Interviewer: The target is the rhodanese domain of arsenate reductase 2.1 from Oryza sativa subsp. japonica.

Target sequence: SNPRVAIIDVRDEERSYQAHIGGSHHFSSRSFAARLPELARATGDKDTVVFHCALSKVRGPSCAKMFSDYLSETKEESGTKNIMVLERGFNGWELSGQPVCR

Starting binder: MRRRRRRHEHTRLGAFQDPETGLAEVRVERIEADGPPRYRIRLRPSDPASGEREAVQEVPADISAAEILAHAAALLEAYRRRVRRRRQ

Modelled complex:
Amino acid sequence: SNPRVAIIDVRDEERSYQAHIGGSHHFSSRSFAARLPELARATGDKDTVVFHCALSKVRGPSCAKMFSDYLSETKEESGTKNIMVLERGFNGWELSGQPVCR
Amino acid sequence: MRRRRRRHEHTRLGAFQDPETGLAEVRVERIEADGPPRYRIRLRPSDPASGEREAVQEVPADISAAEILAHAAALLEAYRRRVRRRRQ
């Protein structure tokens, strides 16, 4: 209830054997396009959706763009105001000493 | 030499490109020196000619990842509102 932020982890197999950001939702990049309606429903009450992959150089930005385009094309109302990419991805988050779940 | 060689890349946690306001960078840094651990959350405007200053907020480091990122998003939203008002 406090934060209106969703954290979307688009890593693929890494999610199963590495730590993850606590509270993040796994939407694997390999199946991301097919799950866009599910993601839009799951984040309808969020102001901000933050995407990341391992490094946020390819998969994270690509999925963020896909989601942005999807929201623009659909007529469904969304509360989302910000679509962000976590620079340096999960790897940067962990190396910086930020909290993770194992 | 055992100096400050490895500090630069580990302090950046997020950046955002915003079509309405240009590229604005939001960084989260964990500060452990000079007191209890804290997060310093900083928004850096993309356009130095805009007249906007960096926005900074410090919070205790006992908050969740979602809370950290919510503070970052709030700084960006405040920046967006200020830029929009100037463009009227």
């Amino acid at each position: 209830s406090n934060p209106r932020v969703a954290i979307i982890d688009v890593r693929d197999e890494e999610r199963s054997y590495q730590a993850h950001i606590g509270g993040s939702h796994h939407f694997s990049s390999r199946s991301f396009a097919a799950r866009l309606p599910e993601l839009a429903r799951a984040t309808g009450d969020k102001d901000t959706v933050v995407f990341h992959c391992a490094l946020s150089k390819v998969r994270g930005p690509s999925c963020a763009k896909m989601f942005s385009d999807y929201l623009s094309e659909t007529k469904e109302e969304s509360g989302t105001k910000n679509i962000m990419v976590l620079e340096r991805g999960f790897n940067g988050w962990e190396l910086s000493g930020q909290p993770v779940c194992r | 030499m055992r100096r400050r060689r490895r500090r630069h890349e580990h302090t950046r946690l997020g950046a955002f490109q915003d079509p309405e306001t240009g590229l604005a960078e939001v960084r989260v840094e964990r500060i452990e020196a000079d007191g209890p651990p804290r997060y310093r959350i900083r928004l850096r405007p993309s356009d130095p000619a805009s007249g906007e200053r960096e926005a900074v907020q410090e919070v205790p480091a006992d908050i969740s990842a979602a809370e950290i990122l919510a503070h970052a998003a709030a700084l960006l939203e405040a920046y967006r509102r200020r830029v929009r008002r100037r463009r009227q």

Designer: All the structures and binding effects here come from computation, not measurement.

Interviewer: Do the binder edits R12Y and F16Y damage binding?

Designer: They don't; predicted binding is stable. On the first strand, Y12 trades a salt bridge to target E87 for hydrogen bonds. In the following loop, Y16 adds packing against target A64 and hydrogen bonds to the K65 and I83 backbones. Gains and losses may cancel, and neither edit is kept.

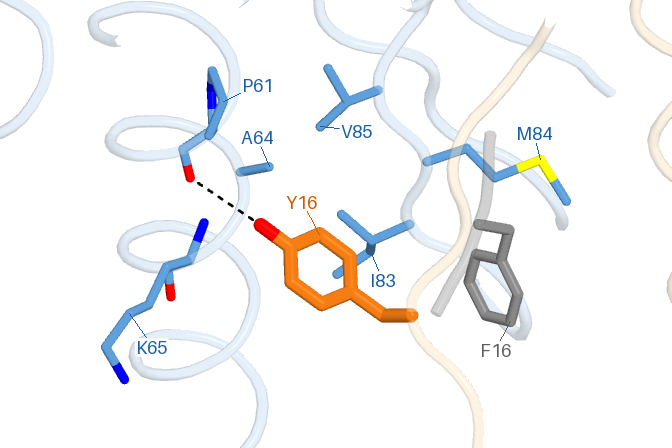
F16Y near target A64, K65 and I83, with the old binder overlaid on the new pose, the old side chain gray, the new orange and the target blue. Only one of the repeated predictions is pictured each time, with dashes for its possible hydrogen bonds; the discussion ignores those that don't recur across predictions.

Interviewer: Is the L13V, A66L variant worse than the best design so far?

Designer: No, it is predicted to be equivalent, and is set aside. The shorter strand residue V13 loses target L86, while L66, on the helix, moves from target P3 to V5 and I7, exchanging hydrophobic contacts.

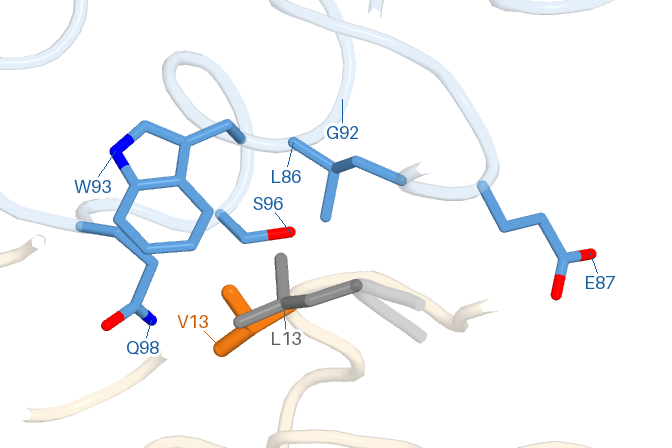
L13V near target L86 and W93.

Interviewer: What do E9W and A66W do to affinity?

Designer: They lower predicted affinity. Binder loop residue E9 originally pairs with target R88, and A66 rests against target P3. Tryptophan may be too bulky at either site, but the variant cannot be placed reliably.

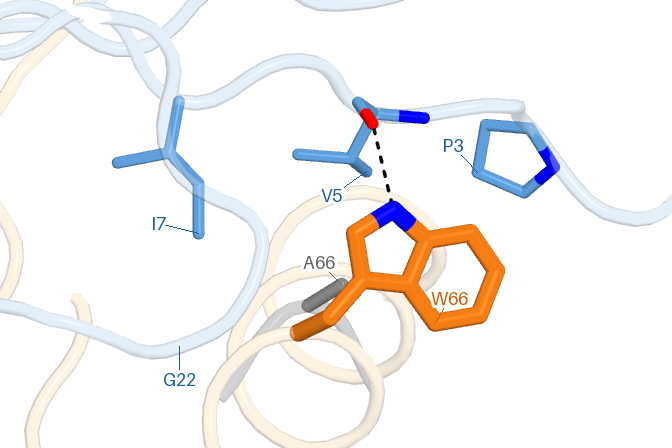
A66W near target P3, V5 and I7.

Interviewer: Would you anticipate weaker binding from A73D with L76F?

Designer: Yes, weaker binding is predicted, with no dependable pose. On the original helix, A73 meets target T48 and L76 grazes target N82. Burying aspartate's charge could be costly, though the edits aren't separated.

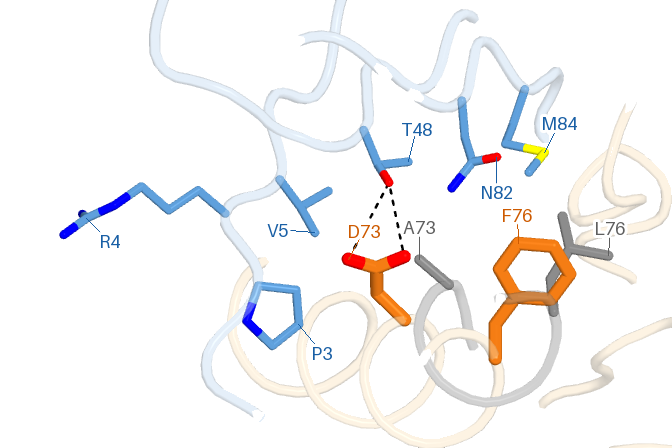
A73D and L76F near target T48, N82 and M84.

Interviewer: Assess whether R30E with E67L damages binding.

Designer: It does; predicted binding suffers. R30, on the second strand, only skims target S96 to Q98, and helix residue E67 brushes target P3. Such light contacts don't explain the loss, and the new pose is uncertain.

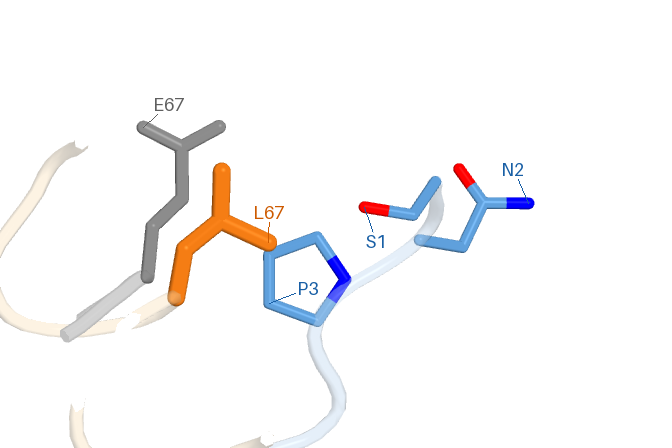
E67L near target S1, N2 and P3.

Interviewer: Is E9R with L13I worse?

Designer: No, it is modelled as equivalent, so the starting design stays. R9 gives up the salt bridge to target R88, and I13 meets target Q98 instead of L86. That bridge may be dispensable.

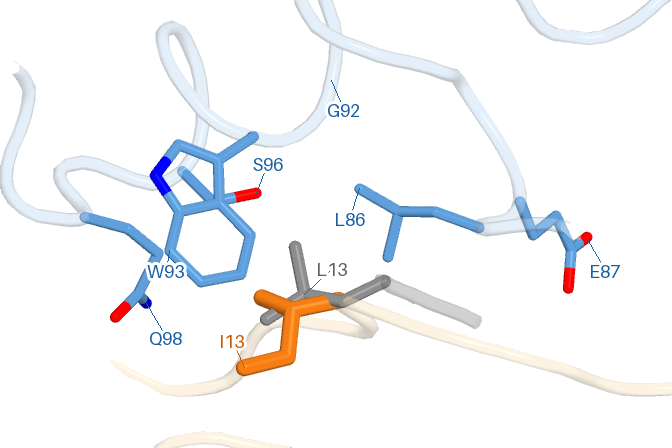
L13I near target L86 and Q98.

Interviewer: How do R12E and F16I affect affinity?

Designer: Predicted affinity holds steady, and neither is kept. E12 loses the salt bridge to target E87 but makes a backbone hydrogen bond with R88. I16, still hydrophobic, shifts from target I83 to M84.

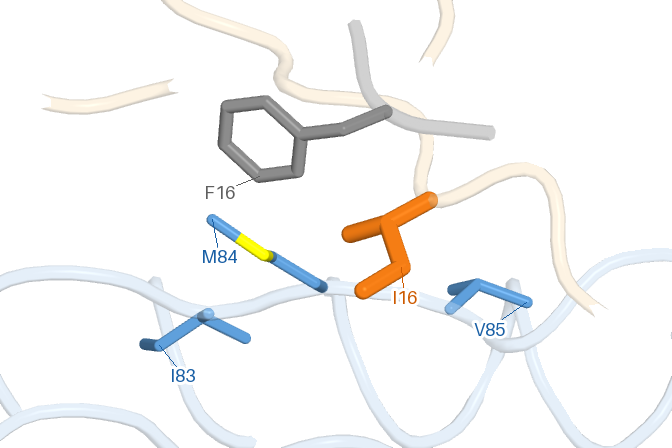
F16I near target I83, M84 and V85.

Interviewer: Would you expect G14S with L69F to bind less well?

Designer: No, far better binding is predicted, and this becomes the best design so far. Where glycine made little contact, strand residue S14 pairs backbones with target V85 and hydrogen-bonds to E87. On the helix, F69 keeps leucine's contacts with target I7, V50 and W93 and adds L86. Firmer strand pairing and a better-filled hydrophobic patch could both contribute.

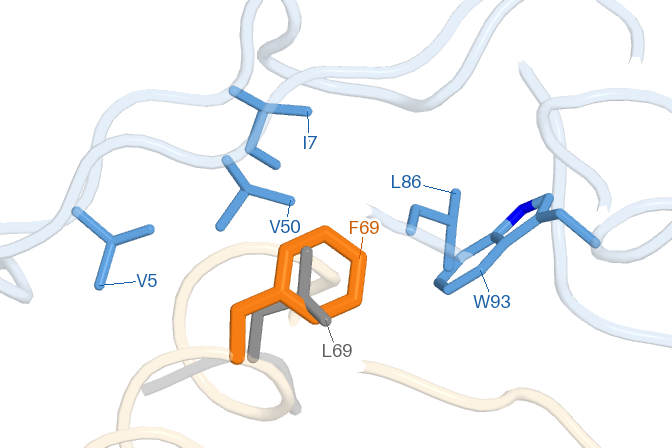
L69F among target I7, V50, L86 and W93.

Interviewer: Do E9R and A73Q damage that design's binding?

Designer: They do; predicted binding suffers greatly. R9 loses target R88 and L95, and Q73 leaves target T48 for N82. Since E9R was tolerated earlier, I suspect glutamine is too long for alanine's spot.

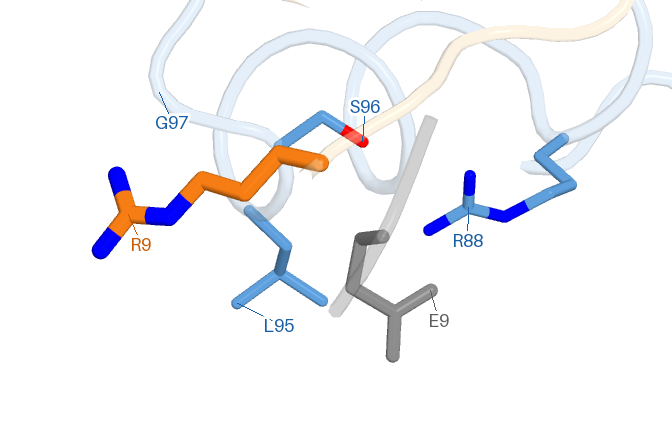
E9R near target R88, L95 and S96.

Interviewer: Is E9Y with A15E worse than the best design so far?

Designer: Yes, it is predicted to be worse. Y9 keeps target S96 but loses R88 and L95. Strand position 15 hardly reaches target I83 and M84 with either side chain. The contacts don't reveal which edit is responsible.

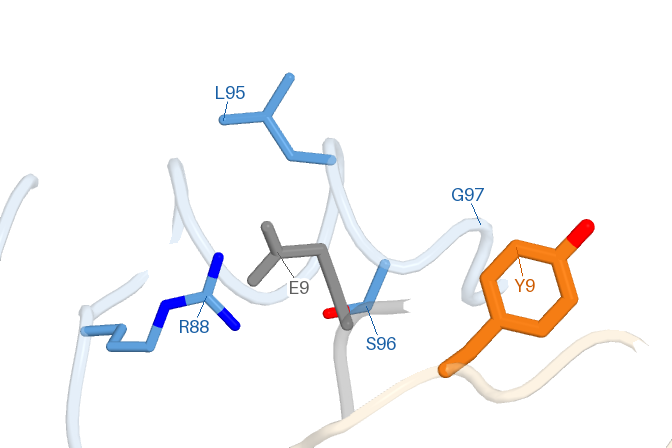
E9Y near target R88, L95 and S96.

Interviewer: What do L13V and E20I do to affinity?

Designer: They raise predicted affinity, and both are carried forward. V13 retains target M84 but loses V50 and L86, while binder A73 gains target M84. Loop position 20 has no lasting contact before or after. These changes don't readily explain the improvement.

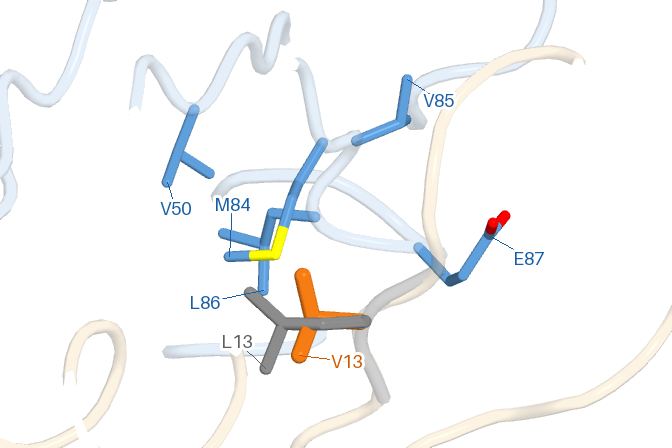
L13V near target V50, M84 and L86.

Interviewer: Would you anticipate weaker binding from A15T with F16L?

Designer: Yes, weaker binding is expected. Binder position 15 stays peripheral. F16 by now lies against target P61, A64, K65, I83 and V85, whereas leucine keeps only A64, K65 and the backbone bond to I83. In this pose, the ring may cover that surface better.

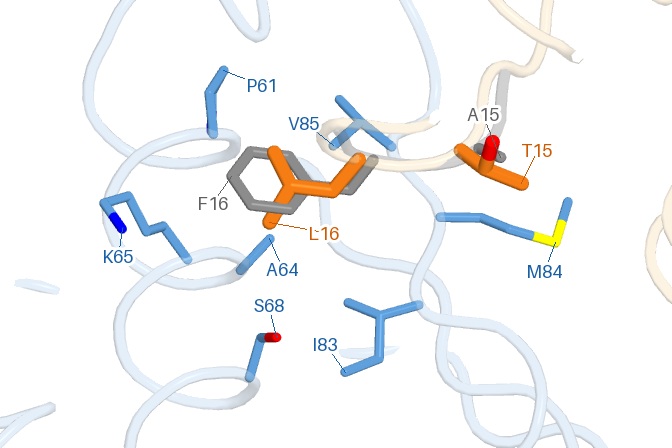
F16L and A15T near target P61, A64, K65 and I83.

Interviewer: Assess whether F16L with Q17S damages binding.

Designer: It does; modelled binding suffers. L16 loses the ring's packing and the backbone bond, merely brushing target V85. Loop position 17 goes from no stable contact to grazing target I83. Leucine is common to both setbacks, though never tried alone.

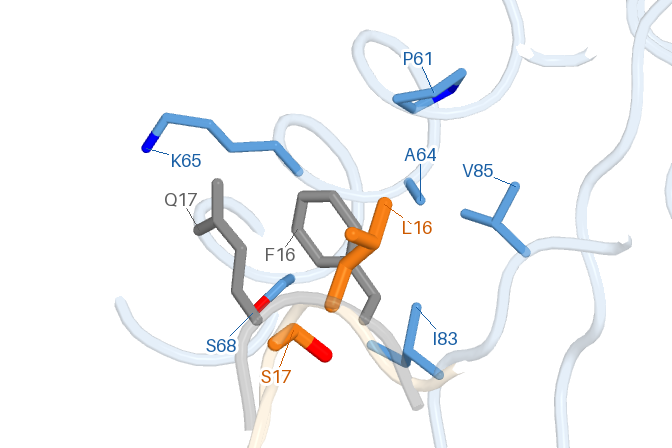
F16L and Q17S near target K65, I83 and V85.

Interviewer: Is R12K with Q17S worse?

Designer: Yes, it is predicted to be far worse. R12 pairs backbones with target E87 and lies against E87 and R88; K12 only skims target S96. The pose shifts, with binder A15 now pairing with target E87 and binder S17 with target V85. The strand seems to slip out of register, which either edit could cause.

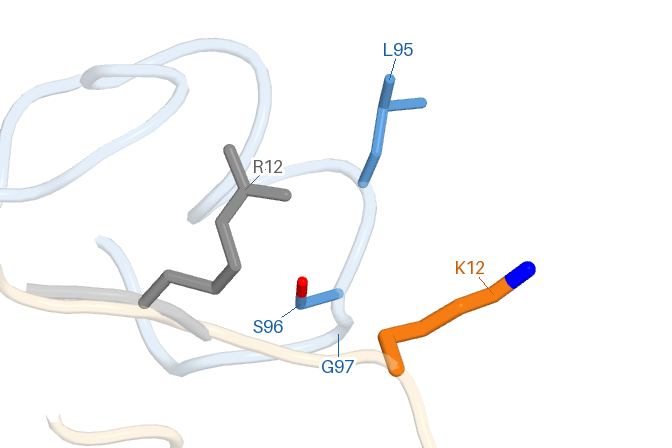
R12K near target L95, S96 and G97, with the old binder overlaid on the new pose.

Interviewer: What happens to affinity with S14I and R80N?

Designer: Predicted affinity falls sharply. In a shifted pose, I14 meets target W93 and Q98, giving up serine's bonds to V85 and E87. On the helix, the shorter N80 loses arginine's hydrogen bond to target N82. These polar links may help align the binder.

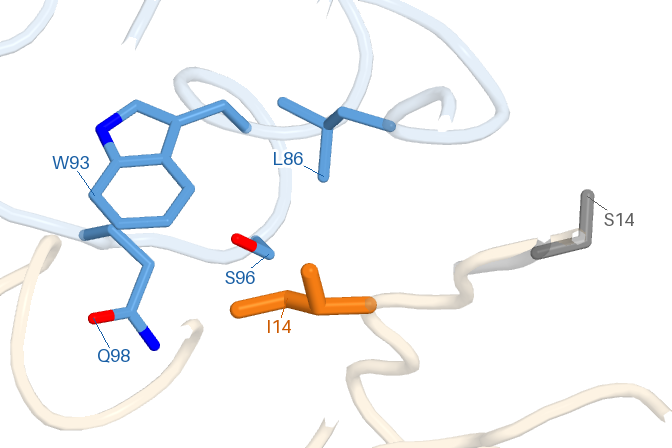
S14I near target W93 and Q98, with the old binder overlaid on the new pose.

Interviewer: Would you expect E9Y with F69D to bind less well?

Designer: Yes, much weaker binding is predicted, with no reliable pose. Aspartate replaces the ring facing target I7, V50, L86 and W93 with a charge, probably a poor match for that hydrophobic patch. E9Y, which removes the partner of target R88, may contribute too.

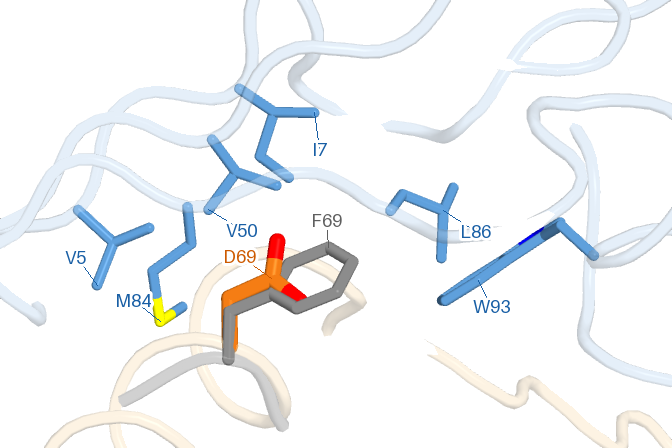
F69D near target I7, V50, L86 and W93, with the variant overlaid on the earlier pose.

Interviewer: Do F16D and R30L damage binding?

Designer: They don't; computed binding is stable, though neither is kept. D16 loses all the ring's contacts, while L30 settles against target G97, which arginine only brushed. The pose is different, so the ring's value may depend on how the binder sits.

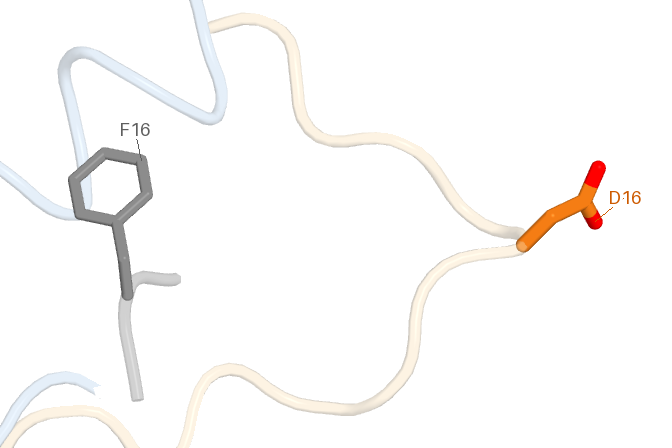
F16D with the old binder overlaid on the new pose and no target residue close enough to draw.

Interviewer: Is E9N with A73T worse?

Designer: No, it is predicted to be equivalent, and isn't adopted. N9 loses the bridge to target R88. T73 swaps target M84 for N82 but, unlike glutamine, keeps T48, suggesting that a small, uncharged side chain fits.

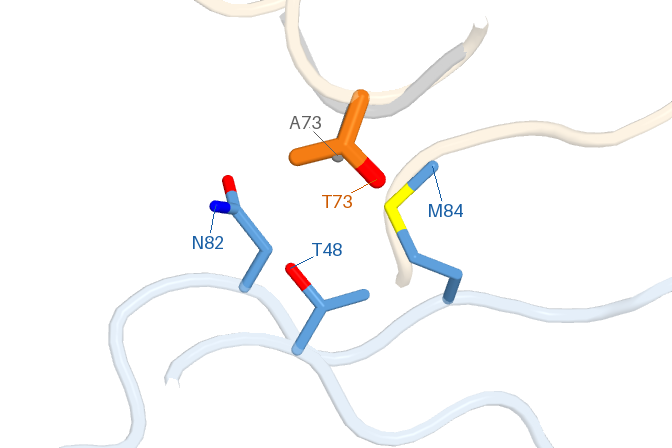
A73T near target T48, N82 and M84.

Interviewer: What do E9R and A66L do to affinity?

Designer: Nothing meaningful; predicted affinity holds steady, and the best design so far stays. R9 loses target R88 but retains S96, while L66 adds target I7 to alanine's P3 and V5. Tolerance of E9R again points to A73Q in their joint setback.

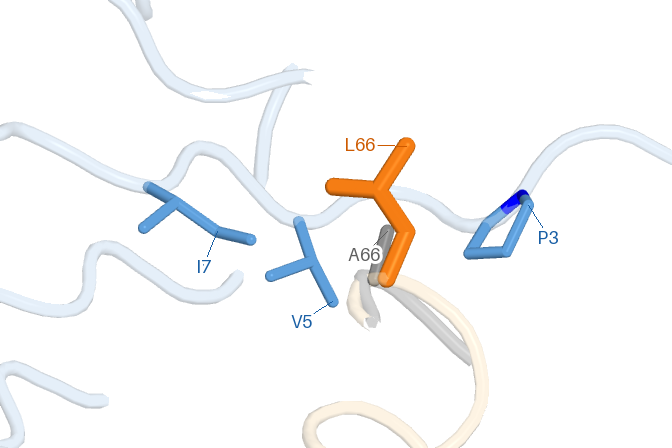
A66L near target P3, V5 and I7.

Interviewer: Which design is best overall?

Designer: The one carrying L13V, S14 in place of glycine, E20I and L69F, which is predicted to bind far better than the start, with a confidently modelled interface.

Final binder: MRRRRRRHEHTRVSAFQDPITGLAEVRVERIEADGPPRYRIRLRPSDPASGEREAVQEVPADISAAEIFAHAAALLEAYRRRVRRRRQ

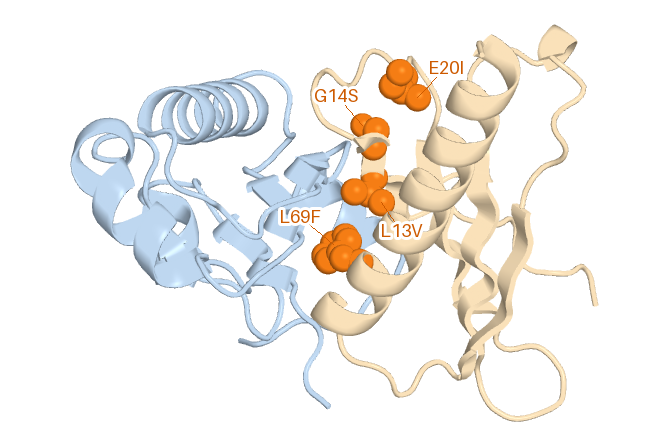
The final complex, with the target pale blue, the binder pale orange and side chains that differ from the start as orange spheres.

Interviewer: What does this target want from a binder?

Designer: The predictions favor a large hydrophobic side chain like F69 against target I7, V50, L86 and W93, together with backbone pairing from binder R12, S14 and F16 to target E87, V85 and I83. S14 and F69 arrive together, so they share the credit. In this pose, the preferred binder residues appear to be arginine at 12, a small polar one at 14, an aromatic at 16 and a small, uncharged one at 73. V13 and I20 are favored as a pair, for unclear reasons.

Binder position 9 can do without its salt bridge, and 66 accepts alanine or leucine. Judging from paired edits, the predictions discourage aspartate at 69 or 73, glutamine at 73, bulky aromatics at 9 or 66, leucine at 16, and changes around 12, 14 and 17 that pull the strand out of register.